# Binding the strand edge of an RNase H domain

A tryptophan on an accessible β-strand marks this site on an RNase H domain-containing protein from Araneoidea. The strand offers backbone hydrogen bonds, and the neighbouring helices offer both nonpolar and charged side chains.

Target sequence: MLNILYPDPEWLRILTDRSLLSKAGAGVFSEIFSFYVPVGRGTAFDGEIAAIRTALYQLQCHLEKFTRVVILCDSRAALLAIVSNNNPKTQDILDCRYHPENLASLEKTIVLQWVSAPCGVPGNEKADFLAKMGALITQKNISSYTLSLYQKFHQKIN

Starting minibinder, 64 residues: MLITKAELERLLRKADGGSLVIRPSGNSSSDLAIFFTRNGDIYEIPFPFDDDFDDDSLFRVVEV

This is the structural model for those sequences.
Amino acid sequence: MLNILYPDPEWLRILTDRSLLSKAGAGVFSEIFSFYVPVGRGTAFDGEIAAIRTALYQLQCHLEKFTRVVILCDSRAALLAIVSNNNPKTQDILDCRYHPENLASLEKTIVLQWVSAPCGVPGNEKADFLAKMGALITQKNISSYTLSLYQKFHQKIN
Amino acid sequence: MLITKAELERLLRKADGGSLVIRPSGNSSSDLAIFFTRNGDIYEIPFPFDDDFDDDSLFRVVEV
């Protein structure tokens, strides 16, 4: 499904995930790097922001390996916080706004793609070893209706 | 159509999917767009992604 919208090898795909047990944590997985991020005191939202920030920061260390990147996250709240200019809450959110602008100035294309309830996304298991139960809420296939919307969206951004 | 910041945030909270796209433009700047879907429609909000927005800022929404 995502291979249709962001096909290899043109798009670097980065999967993010978060976990909230007694403490918050984040996972980042891609072909070119993988990270665990202990977030400690915080919410699942703080974990997702930390994952996105970490991915964006590490991309600047690998500029020769991609031109287009999509970062997949399953938190609408995280995406809204990054795009909203209402009283930025943390340095992590500020970094999530600054890094894409810097990468774009270096001729990179960055997409933060919200996906609801990722079910069996390839490579997700590696990102999820510490960040787990939240990513496995419901097993769903993307419907033809949803695929049509993604195809229309993909045409718009390319 | 033009909407306020509060209306934009309300629309984004009701969206069933979306993405933020940042890409190069000419003259060393970047193009920013938010795409979101709702009830089978796709919307685009082209705008600069900077820190100067206030409560009176207006955003252009284009149905795709």

All structures here are computed, and each effect on binding is a judgement drawn from a modelled interface, not a measurement.

In the starting model, the binder's second strand pairs with the target: binder Gly18, Leu20 and Ile22 form backbone hydrogen bonds with target Trp114, Leu112 and Ile110, respectively. The binder's first helix meets target Arg76 and Leu80, and a binder loop reaches target Asn85 and Arg97. Each variant mutates the reference, the best binder so far, and is compared with it.

## The paired strand and its surroundings

Arg23→Gly + Glu44→Asp + Asp52→Glu is predicted to bind more weakly than the starting design. Binder Arg23 lies against target Thr109, whereas the two acidic residues make little or no contact. The variant cannot be placed reliably on the target. Glycine may cost both packing and strand stiffness, but its effect is not isolated.

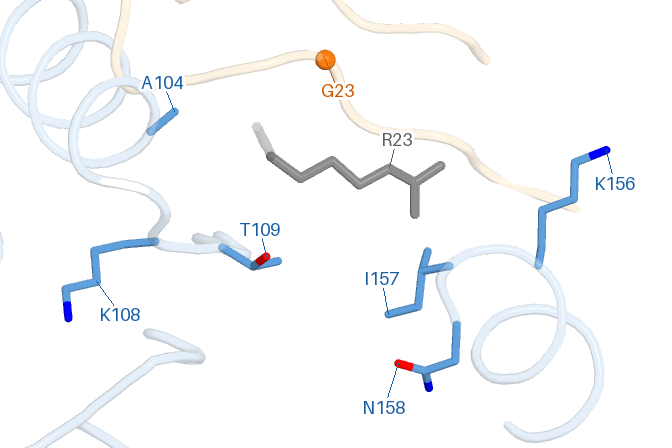
Arg23→Gly overlaid on the reference pose near target Lys108 and Thr109, with the old side chain gray, the new one orange and target residues blue. The close-ups each come from a single predicted structure, whose polar contacts are dashed; the text goes by what most predictions agree on, which may be fewer bonds.

With Gly17→Arg + Gly18→Ile + Ser30→Ile, predicted affinity increases greatly, and this becomes the reference. Binder Ile18 keeps glycine's backbone hydrogen bonds and adds packing against target Arg76 and Trp114. On the binder's third strand, Ile30 rests on target Glu101 and Ala104, which serine only grazed. Binder Arg17 makes only glancing contacts. Both isoleucines plausibly help by covering nonpolar surface, including the carbon stems of charged side chains, though the credit cannot be divided.

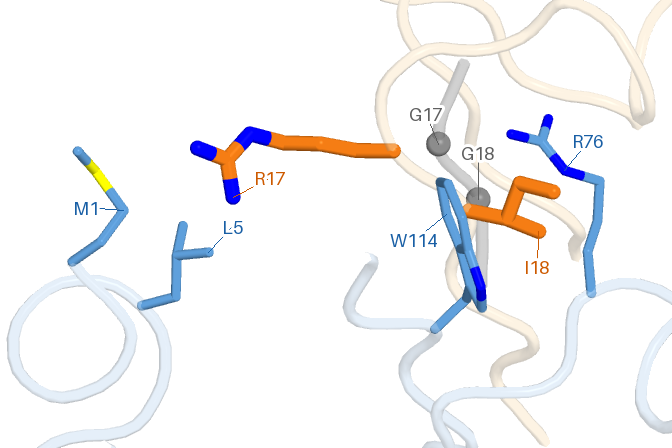
Gly18→Ile and Gly17→Arg with target Met1, Leu5, Arg76 and Trp114.

## The loop facing the target's helices

Asp51→Phe is predicted to bind more tightly and is carried forward. The aspartate has no stable partner, while the phenylalanine settles against target Val83 and Arg97. An aromatic ring suits both valine and the long side chain of arginine, which probably explains the gain. In the binder's helix, Lys5 and Glu9 also acquire hydrogen bonds to target Ser84.

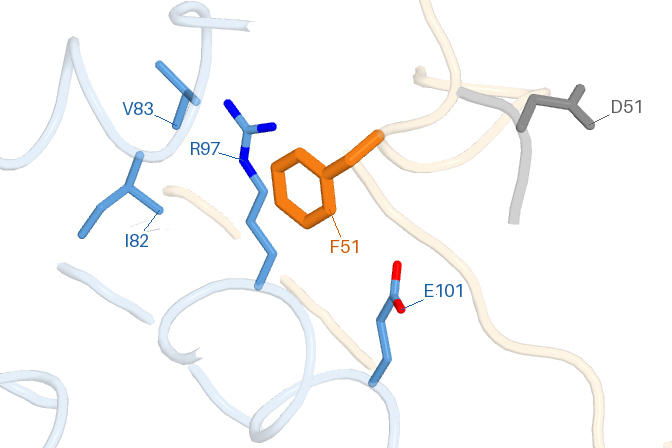
Asp51→Phe with target Ile82, Val83, Arg97 and Glu101, the old binder overlaid on the new pose.

## Along the paired strand

For Ala15→Tyr + Pro24→Ile, the predicted effect is strongly negative. In the reference, the backbone of binder Ala15, just before the strand, hydrogen-bonds to target Arg76, and binder Pro24 sits against target Glu107 and Lys108. The variant has no dependable bound model. Crowding by tyrosine or loss of proline's rigid ring could be responsible.

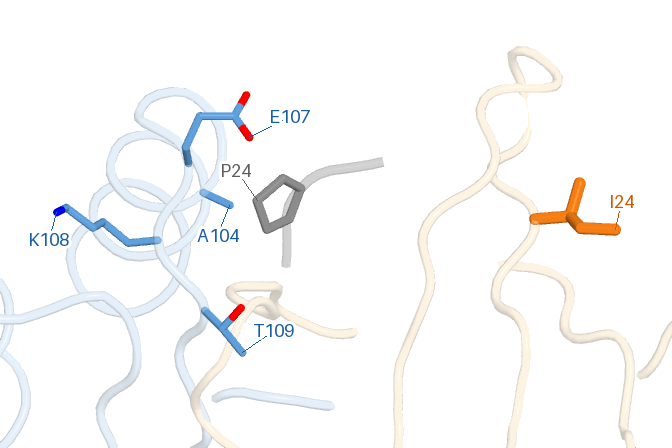
Pro24→Ile overlaid on the reference pose beside target Ala104, Glu107, Lys108 and Thr109.

Ser19→Ala leaves predicted affinity about the same, so the reference keeps serine. A hydrogen bond to target Gln113 gives way to packing against the same residue. Binder Asp16 gains a backbone hydrogen bond, while binder Leu12 and Ile18 each lose one. The hydroxyl appears dispensable.

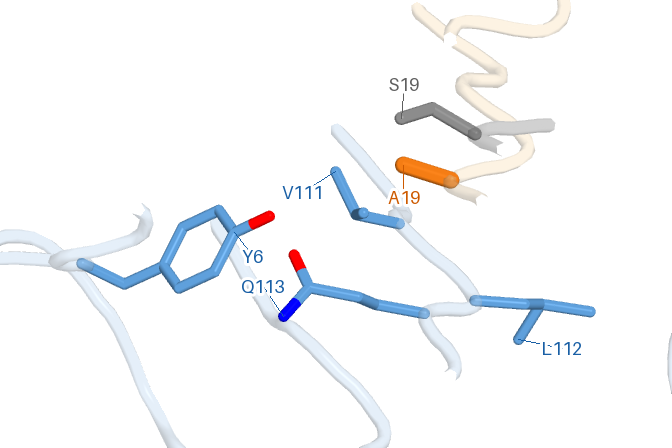
Ser19→Ala with target Tyr6, Val111, Leu112 and Gln113.

The predicted effect of Asp16→Glu is roughly neutral, and it is not adopted. Binder Asp16 pairs backbone to backbone with target Ser116, whereas glutamate merely brushes target Trp114. That bond at the end of the strand may therefore contribute little.

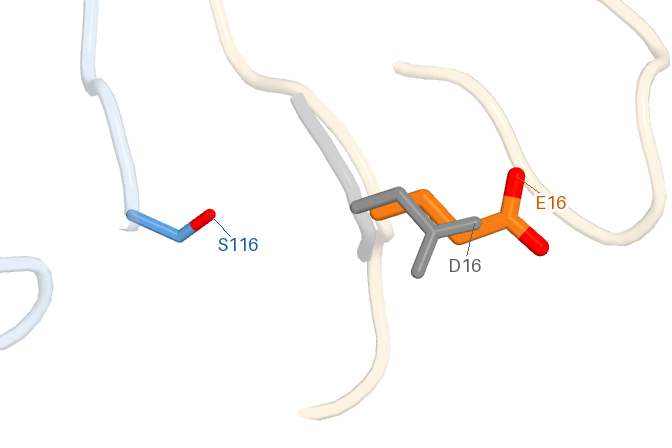
Asp16→Glu beside target Ser116.

Ala15→Ile + Pro24→Gln is predicted to bind much worse. Binder Ile15 loses the backbone hydrogen bond to target Arg76, and binder Gln24 only skims target Ala104, Ser105 and Lys108 in place of proline's packing. The binder's helix also loses its contacts with target Ser84. Compact residues may fit best at these flanking positions, though either mutation could dominate.

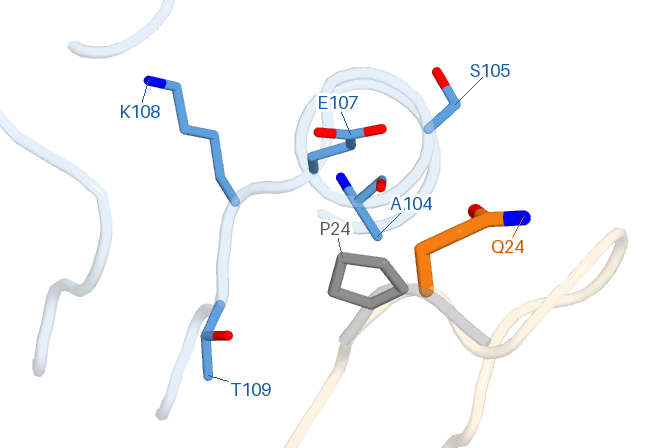
Pro24→Gln with target Ala104, Ser105, Glu107 and Lys108.

With Ala15→Gly + Arg17→Tyr + Leu20→Gln, predicted affinity decreases sharply. In the reference, binder Ala15 bonds to target Arg76, binder Arg17 leans on target Val115, and binder Leu20 nestles against target Val83 and Leu112. No trustworthy pose emerges for the variant. Burying a polar amide among nonpolar residues is costly, making glutamine a likely, though unproven, cause.

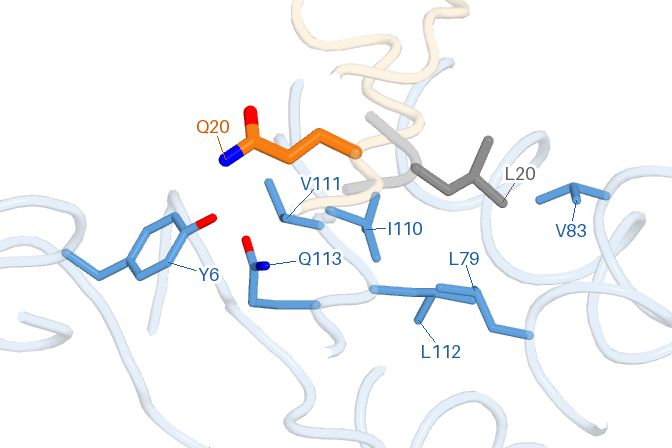
Leu20→Gln overlaid on the reference pose among target Leu79, Val83, Ile110 and Leu112.

Ser19→Gly is predicted to bind far more weakly. Glycine loses the hydrogen bond to target Gln113 and makes only faint contacts. Binder Ile18 also loses its bond to that glutamine, and the binder's helix its bonds to target Ser84. Since alanine is tolerated, the missing hydroxyl is an unlikely explanation. More probably, the position needs a side chain to pack and to keep the strand extended.

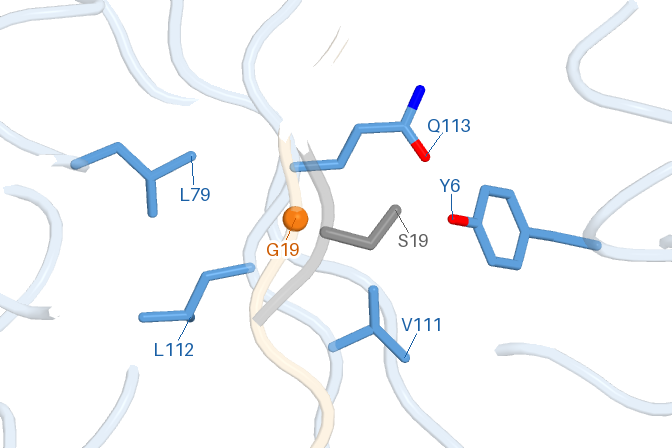
Ser19→Gly with target Leu79, Leu112 and Gln113.

Ser19→Ala + Leu32→Ile is predicted to bind better, and both mutations enter the reference. Alanine again trades the hydrogen bond for packing against target Gln113. Binder Ile32, on the third strand, just reaches target Glu101, where leucine had no lasting contact. Alanine alone is neutral, which points to isoleucine or the combination. So light a contact hardly explains the gain; isoleucine's preference for strands may contribute.

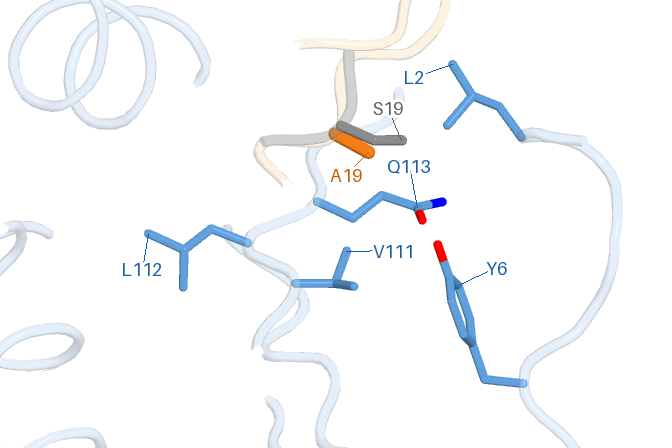
Ser19→Ala with target Leu2, Tyr6, Val111 and Gln113.

Ser25→Ala makes essentially no difference to predicted binding and is not kept. Neither residue, at the far end of the binder's paired strand, holds a consistent contact with the target, so there is probably little to gain or lose.

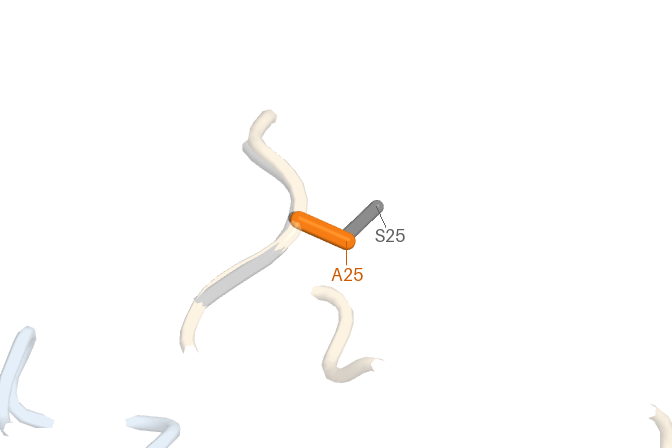
Ser25→Ala, the old binder overlaid on the new pose, with no target residue near enough to draw.

## The helix and the supporting strand

Leu12→Met + Arg13→Tyr + Phe35→Val has a large negative predicted effect. Both helix positions retain their contacts with target Arg76 and Leu80, and methionine adds target Leu79 and Val83. On the third strand, however, valine loses phenylalanine's contact with target Met1, and binder Lys5 and Phe53 stop packing against target Asn86. These losses may outweigh the additions: extra contact in one place need not improve a whole interface.

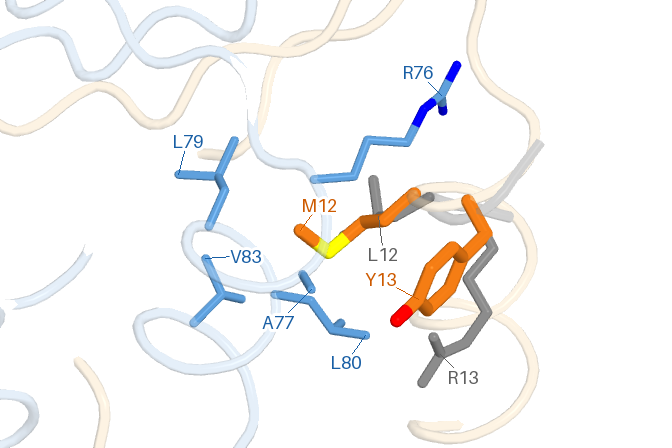
Leu12→Met and Arg13→Tyr with target Arg76, Leu79, Leu80 and Val83.

## The rim and the nonpolar centre

Pro24→Tyr + Asp55→Leu decreases predicted affinity markedly. The binder adopts a different pose, with its Tyr24 pairing with target Ile110, formerly the partner of binder Ile22, instead of resting on target Glu107 and Lys108. Binder Leu55 meets target Leu80, replacing aspartate's hydrogen bond to target Asn86. Proline lacks a backbone NH, so it may discourage such alternative strand pairings.

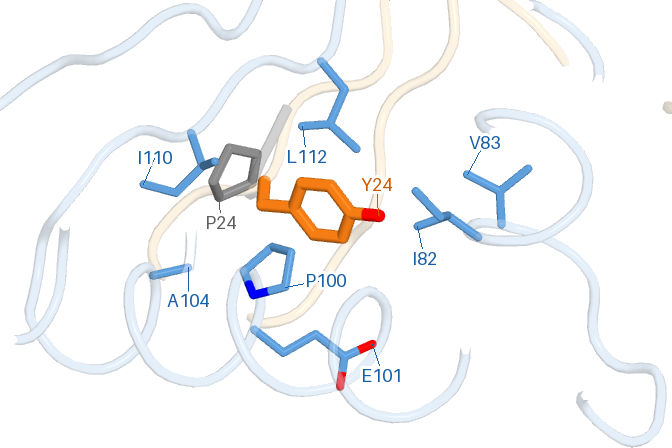
Pro24→Tyr with target Pro100, Glu101, Ile110 and Leu112, the old binder overlaid on the new pose.

Arg23→Tyr + Ile30→Met is predicted to bind much more weakly. The pose shifts, and tyrosine gives up arginine's packing against target Thr109 for marginal contacts. Methionine retains target Glu101 but loses Ala104, and binder Leu12 loses its hydrogen bond to target Arg76. Either new shape may fit this rim less well.

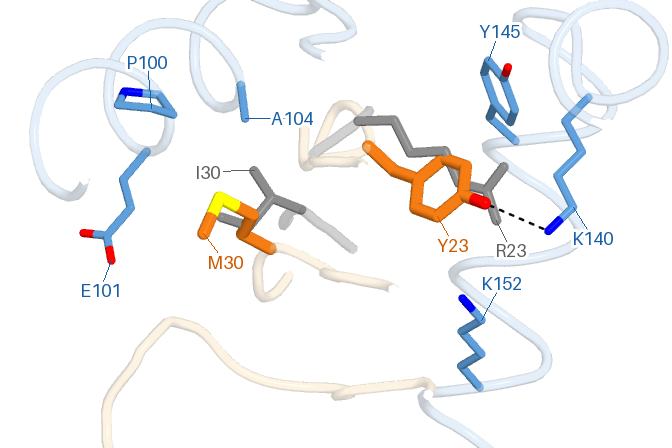
Arg23→Tyr and Ile30→Met with target Pro100, Glu101, Ala104 and Lys152, the old binder overlaid on the new pose.

For Leu20→Lys + Thr37→Ala + Phe51→Leu, predicted binding is far worse. All three original side chains pack against the target: leucine with its Val83 and Leu112, threonine with its Leu2, and phenylalanine with its Val83, Arg97 and Glu101. The variant's placement is uncertain. Lysine, like glutamine earlier, would bring a polar group into the nonpolar centre, although shrinking the other side chains could also matter.

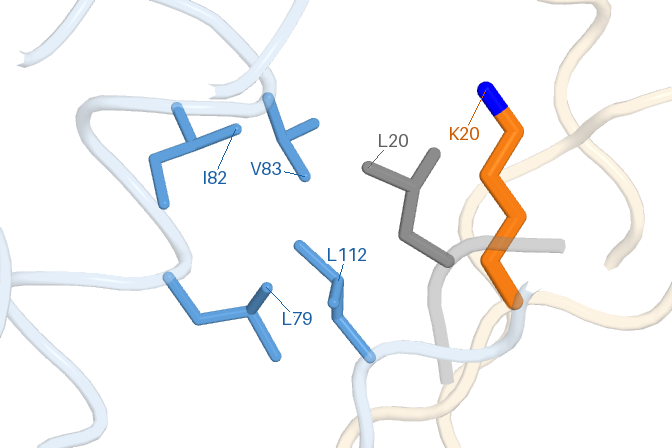
Leu20→Lys overlaid on the reference pose among target Leu79, Ile82, Val83 and Leu112.

With Phe53→Leu + Asp54→Thr, predicted affinity decreases. In the binder's loop, Phe53 covers target Ser84 and Asn86, which leucine only grazes, while position 54 stays peripheral. Binder Arg13 also loses its packing against target Leu80. Loss of the broad aromatic face seems the likelier cause.

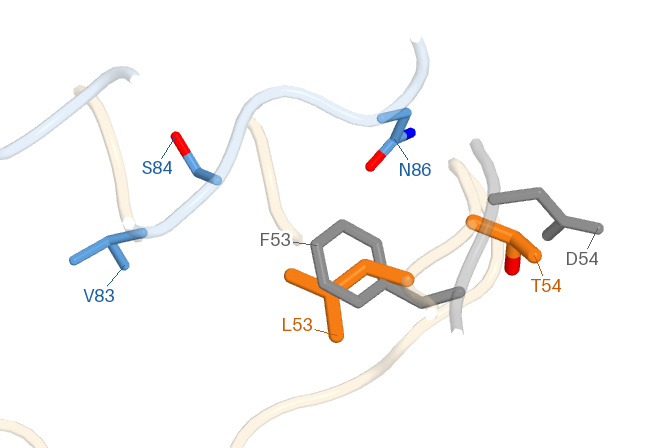
Phe53→Leu and Asp54→Thr with target Val83, Ser84 and Asn86.

## The whole interface

The best design carries Gly17→Arg + Gly18→Ile + Ser19→Ala + Ser30→Ile + Leu32→Ile + Asp51→Phe. It is predicted to bind far more tightly than the starting design, and its interface is modelled with confidence.

Final sequence: MLITKAELERLLRKADRIALVIRPSGNSSIDIAIFFTRNGDIYEIPFPFDFDFDDDSLFRVVEV

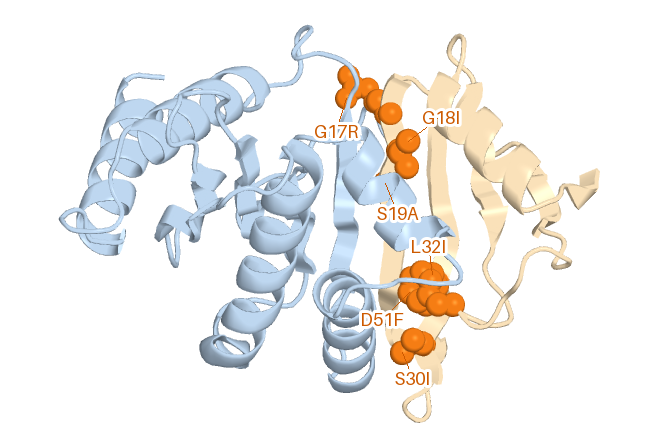
The final complex, with the target pale blue, the binder pale orange and side chains that differ from the start as orange spheres.

The predictions favor a binder strand paired with target Ile110, Leu112 and Trp114, supported by nonpolar packing. On the binder, that means isoleucine at 18 and 22, leucine at 20, and alanine or serine at 19, with isoleucines at 30 and 32 alongside. The clearest single gain is an aromatic ring at binder position 51, against target Val83 and Arg97.

The predictions also favor retaining the binder's helix contacts and its Ala15, Arg23, Pro24, Phe35 and Phe53, although that evidence comes from combined mutations. They argue against glycine at binder position 19 and, less directly, against glycine at 23 or a polar or charged side chain at 20.